Nanobody variants against a Bacillaceae aminoglycoside phosphotransferase domain-containing protein

Target sequence: MEHKLVIGVGSTAQVIIFSPTEVAKLFHDHISDDFIEHEYTIHKNIIQSGLPVPEVRWGKPIPGKRALIYKKVEGLTLTSILESQPQKALHFLKKMATLQTIVHEKKLSALPSQFDVLKQKIMSVKELNVDDKKRINKRLEELPKSNCLCHGDFHPDNILITKNEAVIIDWCDATSGNRMADLARTLLILRYGGLQDRTSFLNFRTTLYSRKLLAMYYRKSYTRHYQLSSKELESWMVPIAAARLSENLPDVEKKLLLSIIQKGLIRN

Starting nanobody, numbered sequentially along the chain: QLQLVESGGGLVQAGGSLRLSCTASGSTVRMGWFRQGPGKEREFVAYIRLNFGRIYYADSVKGRFTISRDNAKNTLYLQMNSLKSEDTAVYYCAALSVYDEGNFVWGKGTRVTVSS

Folding the sequences together gives this model.
């Protein structure tokens, strides 16, 4: 019996190569049929919007396993481009920012509420006390609501670069909401996402500085297509950092997010 | 050519702890641990997206195992606590290179035996 070629793992599924042109998303046993049906429906709606996303279909590549079949996109993640081809990185990061503005111009029905998702995430955070979670949710309630398409997890790991085009993958977290929440999440991930413990203090500080510059470049690229104020964007940072903190993250990133939250709560 | 070298396997009593290490010879974007028990298929244990992503665990190990990475040493760790007899397996490190995300590169494995 031949071992399947796993190319990705997430909280809901594994991704395997199914054929030369297709990958299979194999859902974990504890994931409900309703969840899988919802993902299919969201993705079909995203395809109909005209955004650059892979085709999806039903399929059963392994007996007894539930799956969705996606068109295989040949190429590297933008994460790999940032690491291996720095001379191309800023070009594709600008492309990613432009693409995010295009996403935010779409309005689709039957999406989960961004506000409800963020509220539930914030309340589930283990690293914050009840009073701080209530204060953060109150700030969230005071922020402007909107009905833009938000990817929910828009960052370089979810952008595939093929030839000269960018393709957006992994839409299972898509919501209807305010574009500033989606942008704030992207900026926090660019700046702090995935950071690990290090033995060299200087190397860690250099990494933090280069990530700051990356996030600043991304923000400037985004604002070429949508005018925003620093105050508007900054008001989202505490709620979004708290929501991100509810996820399984490396300890270094959690500490940095906690620092952002604590400083933001003191300033109020 | 990316190569992965595991270490830290051994014999341990049920309820005990063990820490596995995996050192990579080159740049990676995703790393994880898989295991193959006696007479079983290779199965997912823990996975980390190194630059912008999150950590993922199999349900059978949540709360007991912790994955972490030292980027300066190019080393992935798996801290295994509260070990059970069903954790007995060969543990494989797996990684995706920054140059080729099409297939995991696999280590040779390190054996973990949990005695009752």
């Amino acid at each position: 019996m031949e071992h399947k070629l796993v190319i990705g793992v997430g909280s809901t599924a594994q991704v395997i190569i199914f054929s030369p042109t297709e990958v299979a998303k194999l859902f974990h046993d504890h994931i409900s049929d309703d969840f899988i049906e919802h993902e299919y429906t969201i993705h079909k709606n995203i395809i109909q919007s005209g955004l650059p996303v892979p085709e999806v279909r039903w399929g059963k590549p392994i007996p007894g396993k539930r799956a969705l079949i996606y068109k295989k996109v040949e190429g590297l993640t933008l994460t790999s481009i940032l690491e291996s081809q720095p001379q191309k990185a800023l070009h594709f990061l600008k492309k990613m920012a432009t693409l995010q503005t295009i996403v935010h111009e779409k309005k689709l029905s039957a999406l989960p509420s961004q506000f409800d998702v963020l509220k539930q995430k914030i309340m589930s955070v283990k690293e914050l006390n009840v009073d701080d979670k209530k204060r953060i949710n109150k700030r969230l309630e005071e922020l402007p609501k909107s009905n833009c398409l938000c990817h929910g997890d828009f960052h370089p790991d979810n952008i595939l670069i093929t030839k000269n085009e960018a393709v957006i993958i992994d839409w299972c977290d898509a919501t209807s909401g305010n574009r500033m929440a989606d942008l704030a999440r992207t900026l926090l991930i660019l700046r702090y996402g995935g950071l690990q413990d290090r033995t060299s203090f200087l190397n860690f500080r250099t990494t933090l500085y280069s990530r700051k510059l990356l996030a600043m470049y991304y923000r400037k690229s985004y604002t070429r297509h949508y005018q925003l104020s620093s105050k508007e964007l900054e008001s989202w940072m505490v709620p979004i950092a708290a929501a991100r903190l509810s996820e399984n993250l490396p300890d270094v990133e959690k500490k940095l997010l906690l620092s952002i939250i604590q400083k933001g709560l003191i300033r109020n | 050519q990316l190569q992965l070298v595991e270490s830290g396997g051994g014999l341990v009593q049920a309820g005990g702890s063990l820490r596995l290490s995996c050192t990579a010879s080159g740049s990676t974007v995703r790393m994880g641990w898989f295991r193959q028990g006696p007479g079983k298929e290779r199965e997912f244990v823990a996975y980390i997206r190194l630059n912008f992503g999150r950590i993922y665990y199999a349900d059978s190990v949540k709360g007991r195992f912790t994955i972490s990475r030292d980027n300066a040493k190019n080393t992935l760790y798996l801290q295994m606590n509260s070990l059970k007899s069903e954790d007995t397996a060969v543990y494989y490190c797996a990684a995706l290179s920054v140059y080729d995300e099409g297939n995991f590169v696999w280590g040779k494995g390190t054996r973990v035996t949990v005695s009752s």

Every structure and binding outcome here comes from computational prediction, not measurement.

Round 1. Problem: Would the G102R variant be expected to bind less well than the starting design? Solution: No, it is expected to bind better. Binder Gly102 only grazes target Ile7 and Ile17, and Arg102 also brushes target Glu74, while binder Val98 gains packing against target Ser80. Attraction between opposite charges may help, though no salt bridge appears. This variant becomes the running best.

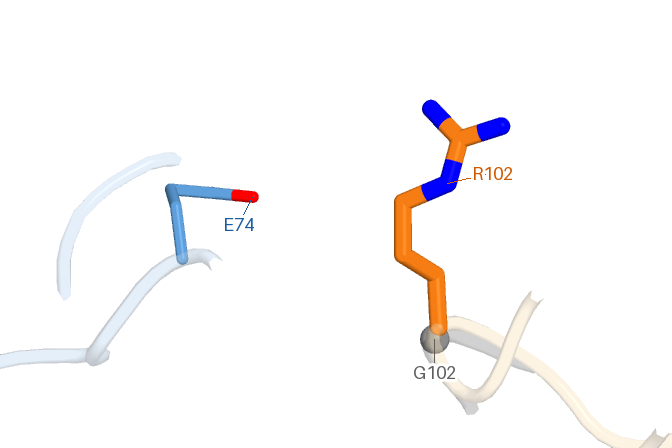
G102R is shown with target Glu74, with the old side chain gray, the new one orange and the target blue. These views use one predicted model apiece and draw its polar contacts as dashes; a bond that most other predictions lack is treated as absent in the text.

Round 2. Problem: Relative to the running best, would D100L be expected to raise or lower binding? Solution: Lower it, most likely. Leucine, like aspartate, only skims target Leu76, so the hydrophobic side chain finds little to cover. Binder Arg30 gains a hydrogen bond to the backbone of target Asp157, but binder Val98 loses its packing against target Ser84. The binder keeps Asp100.

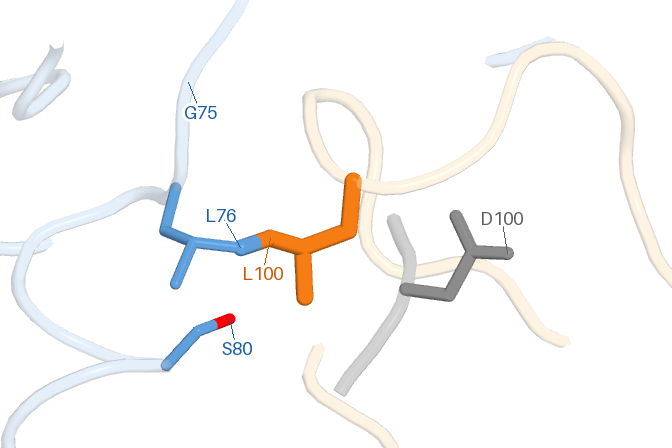
D100L is shown with target Gly75, Leu76 and Ser80.

Round 3. Problem: I'm deciding whether to order the Y56M variant. Is it predicted to bind better or worse than the running best? Solution: Worse; predicted binding drops. Binder Tyr56 rests against target Gly10, whereas methionine lies against neighboring Ser11. A flat ring may suit the exposed glycine backbone better than a flexible chain does. The tyrosine stays.

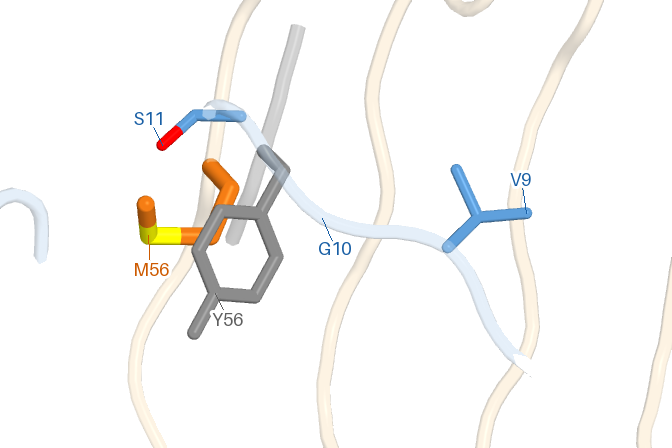
Y56M is shown with target Val9, Gly10 and Ser11.

Round 4. Problem: Are R49K and I55L together predicted to strengthen or weaken binding? Solution: They are predicted to strengthen it. Binder Leu55 keeps isoleucine's backbone hydrogen bond with target Asn248 and its packing against Asn248 and Pro250, then adds Leu249 in the same loop. Binder Lys49, like the arginine, makes only glancing contact, and binder Phe52 gains a backbone hydrogen bond to target Arg244. A closer fit to the loop is plausible, but neither change is tested alone. Both are carried forward.

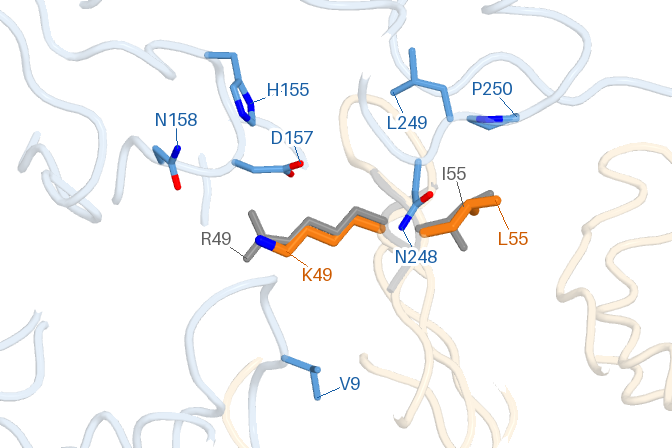
I55L and R49K are shown with target Val9, Asp157, Asn248, Leu249 and Pro250.

Round 5. Problem: Does the variant with R54L and Y56F show enhanced predicted affinity over the running best? Solution: No, predicted affinity is diminished. Binder Arg54 forms salt bridges with target Asp153 and Glu247, despite lying near target Arg185 and Arg244. Leucine loses both bridges and makes little contact. Binder Phe56 still covers target Gly10 and Ser11, so the lost charge is the likelier cause. Neither change is kept.

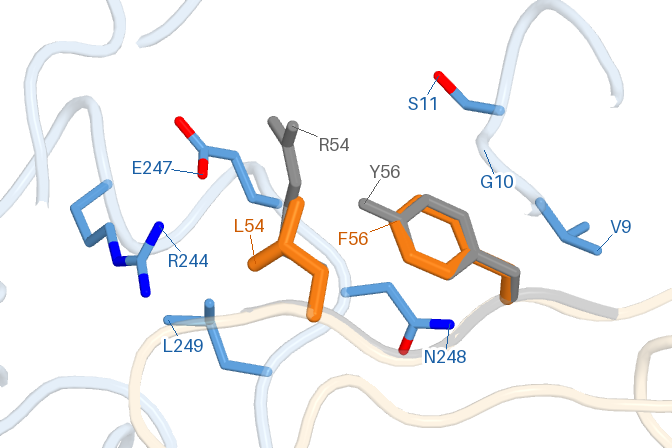
R54L and Y56F are shown with target Gly10, Ser11, Arg244 and Glu247.

Round 6. Problem: Would F52Q with Y99M be expected to bind less well than the running best? Solution: Yes, much weaker binding is predicted. Binder Phe52 fills a largely hydrophobic pocket formed by target Thr79, Leu82, Pro156, Ile189, Leu190 and Arg211. Glutamine keeps the backbone hydrogen bond to target Arg244 but packs only against target His155. Binder Met99 also gives up tyrosine's packing against target Ser84. Either missing ring could matter, and both changes are dropped.

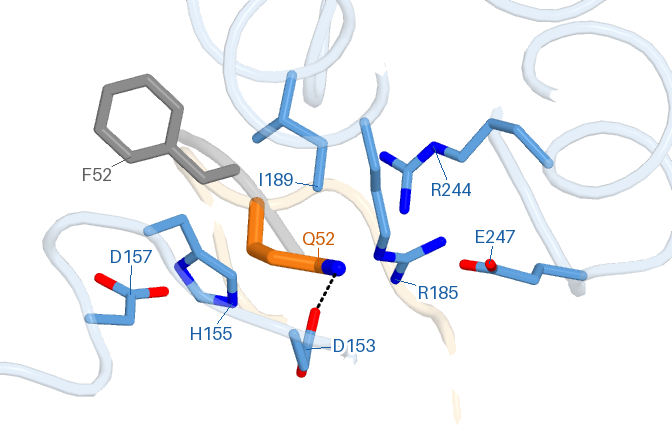
F52Q is shown with target His155, Ile189 and Arg244.

Round 7. Problem: Would Y47F with L50R be expected to raise or lower binding relative to the running best? Solution: Neither; predicted binding stays about the same. Binder Phe47 keeps tyrosine's contact with target Val9 and adds Gly8. Replacing a leucine that hardly reaches the target, binder Arg50 forms a salt bridge with target Glu83, but binder Asn51 loses its hydrogen bond to that glutamate. Gains and losses may cancel. The running best stands.

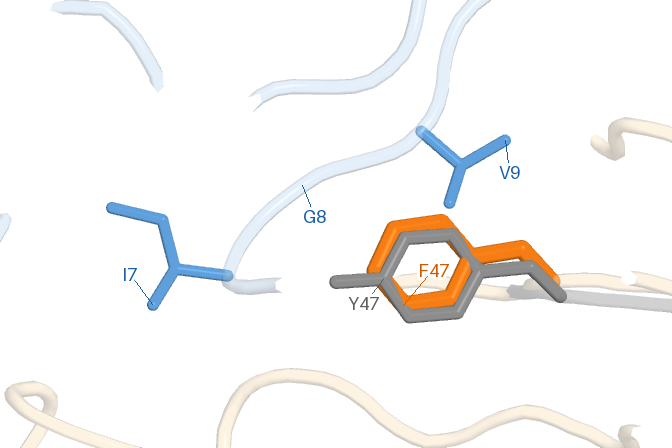
Y47F is shown with target Ile7, Gly8 and Val9.

Round 8. Problem: If I order the variant with Y47I and G53H, should I expect better or worse binding than the running best? Solution: Far worse; predicted binding drops sharply. Binder Ile47 still meets target Val9, and binder His53, like glycine, only grazes the target. However, binder Leu55 loses its packing against target Leu249 and Pro250. The binder loop may need glycine's flexibility, though losing the ring at 47 could also contribute. Neither change is kept.

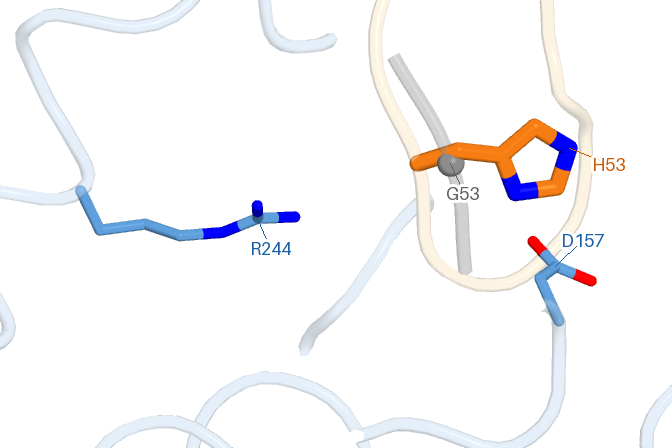
G53H is shown with target Asp157 and Arg244.

Round 9. Problem: Are L55I and Y99N together predicted to strengthen or weaken binding? Solution: They are predicted to weaken it. Binder Ile55 keeps the backbone hydrogen bond, but its packing shrinks from target Asn248, Leu249 and Pro250 to Pro250 alone. Binder Asn99 scarcely reaches target Ser84, and binder Val98 loses packing against Ser80 and Glu83 in the same target helix. Looser contact at either site may be responsible. Both changes are dropped.

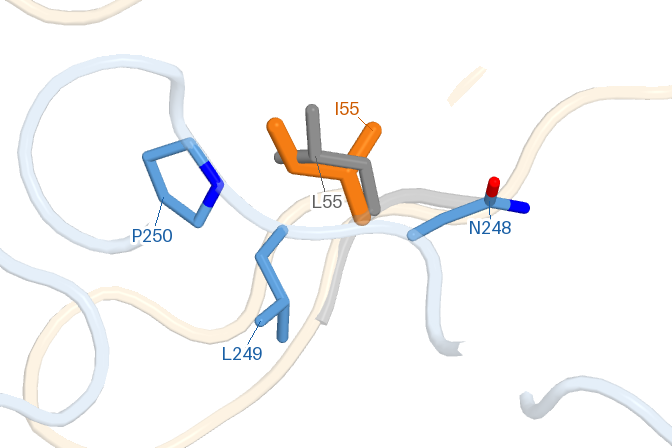
L55I is shown with target Asn248, Leu249 and Pro250.

Round 10. Problem: Does F52H show enhanced computed affinity over the running best? Solution: No, computed affinity is comparable. Of phenylalanine's packing partners, binder His52 keeps only target Ile189, but it adds packing against target His155 and a hydrogen bond to target Asp153. Binder Arg54 loses its salt bridge to that aspartate. The polar ring's new contacts may offset these losses. The binder keeps Phe52.

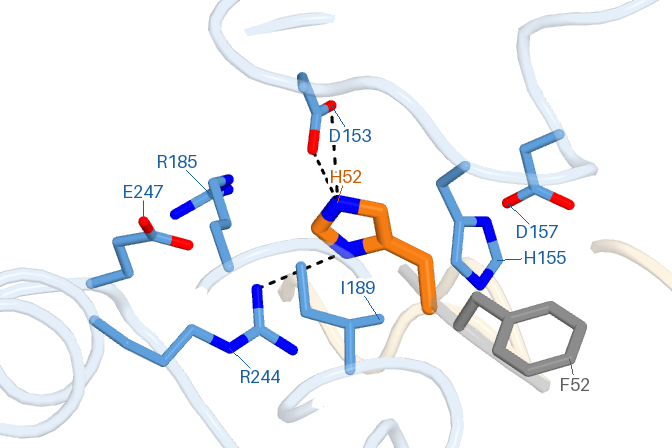
F52H is shown with target Asp153, His155 and Ile189.

Round 11. Problem: Would F52W with R54W be expected to bind less well than the running best? Solution: Yes, weaker binding is predicted. Binder Trp52 retains most pocket contacts and adds a hydrogen bond to target Thr79. Binder Trp54 hydrogen-bonds to target Glu247 and finds new packing, but both salt bridges disappear. Bulk may be a poor substitute for charge, although either change could be at fault. Neither is kept.

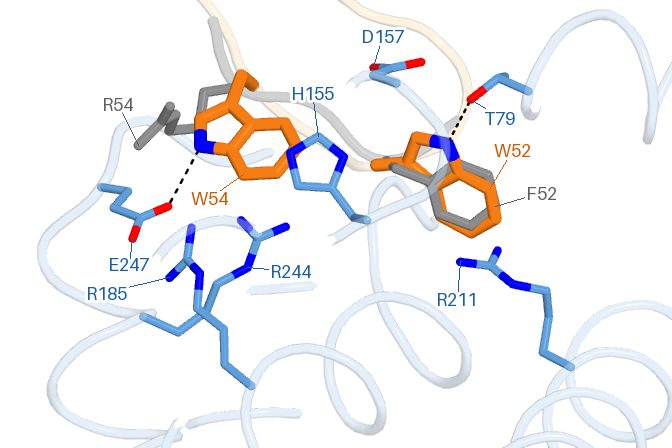
F52W and R54W are shown with target Thr79, His155, Arg244 and Glu247.

Round 12. Problem: Relative to the running best, would R30S with I48R be expected to raise or lower binding? Solution: Raise it, most likely. Binder Ile48 merely brushes target Gln196, whereas the longer Arg48 packs against it and donates a hydrogen bond to the backbone of target Gly194. Binder Arg30 makes only faint contacts, and Ser30 has no steady ones. Binder Lys49 also settles against target Asp157. The new contacts plausibly help, but credit belongs to the pair, and both changes are carried forward.

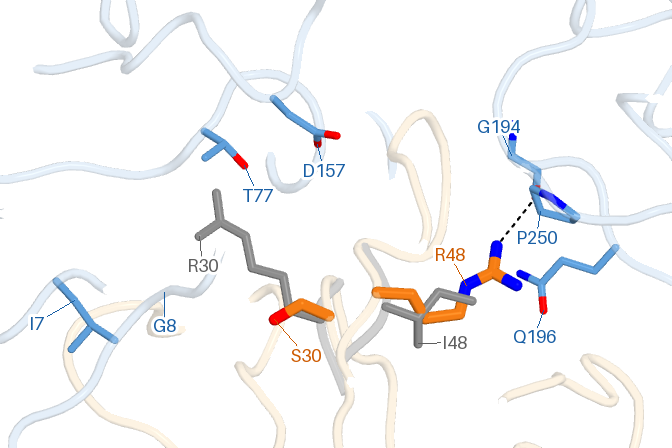
I48R and R30S are shown with target Asp157, Gly194 and Gln196.

Round 13. Problem: I'm considering ordering L55V with N103I. Is this variant predicted to bind better or worse than the running best? Solution: Far worse; predicted binding falls steeply. The shorter binder Val55 rests against target Asn248 but loses the backbone hydrogen bond and the packing against target Leu249 and Pro250. Binder Ile103 packs against target Ile7, which asparagine only grazes. The whole binder shifts, losing contacts with target His3 and Val9 while gaining others, perhaps because the loop anchor is gone. Both changes are dropped.

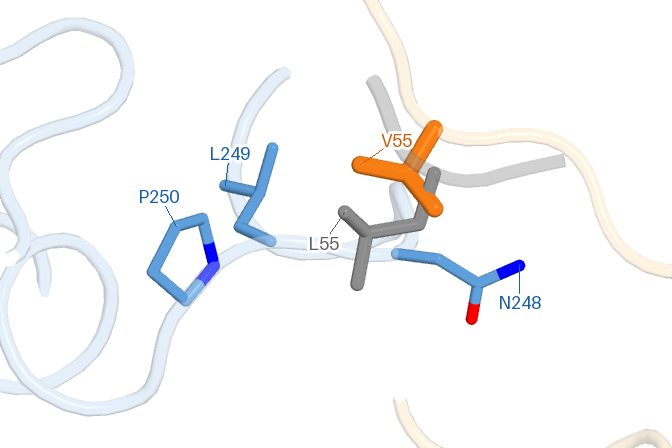
L55V is shown with target Asn248, Leu249 and Pro250.

Round 14. Problem: Are R54L and Y56W together predicted to strengthen or weaken binding? Solution: They are predicted to weaken it greatly. Binder Leu54 lies against target Glu247 but cannot form arginine's salt bridges. Binder Trp56 still covers target Gly10 and Ser11, while binder Asp59 loses its hydrogen bond to target His30. The missing charge probably hurts, and the larger ring may add to the cost. Neither change is kept.

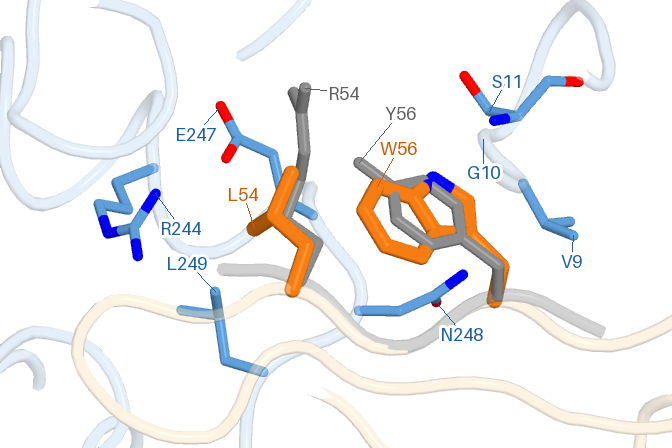
R54L and Y56W are shown with target Gly10, Ser11 and Glu247.

The overall best design carries R30S, I48R, R49K, I55L and G102R, and is predicted to bind far better than the start, with a confidently modelled interface.

Its sequence: QLQLVESGGGLVQAGGSLRLSCTASGSTVSMGWFRQGPGKEREFVAYRKLNFGRLYYADSVKGRFTISRDNAKNTLYLQMNSLKSEDTAVYYCAALSVYDERNFVWGKGTRVTVSS

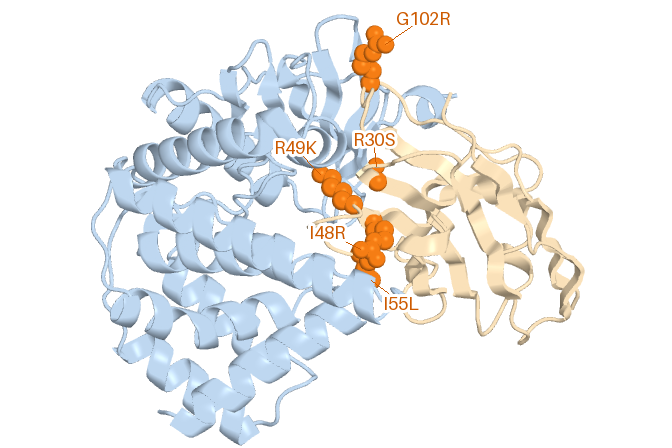
The final complex shows the target in pale blue and the binder in pale orange, with side chains that differ from the start as orange spheres.

For this target, the predictions favor a binder with a ring at 52, either phenylalanine in the hydrophobic pocket or histidine with polar contacts. They favor arginine at 54 facing target Asp153 and Glu247, leucine at 55 along the target loop from Asn248 to Pro250, and tyrosine over methionine at 56. Binder Val98 and Tyr99 cover the target helix around Ser84, binder Arg48 reaches the backbone of target Gly194, and arginine is preferred to glycine at 102.

The predictions disfavor leucine at binder position 100. On the less certain evidence of paired changes, they also argue against removing the charge at 54, putting a beta-branched residue at 55, or replacing binder Gly53 or Tyr99.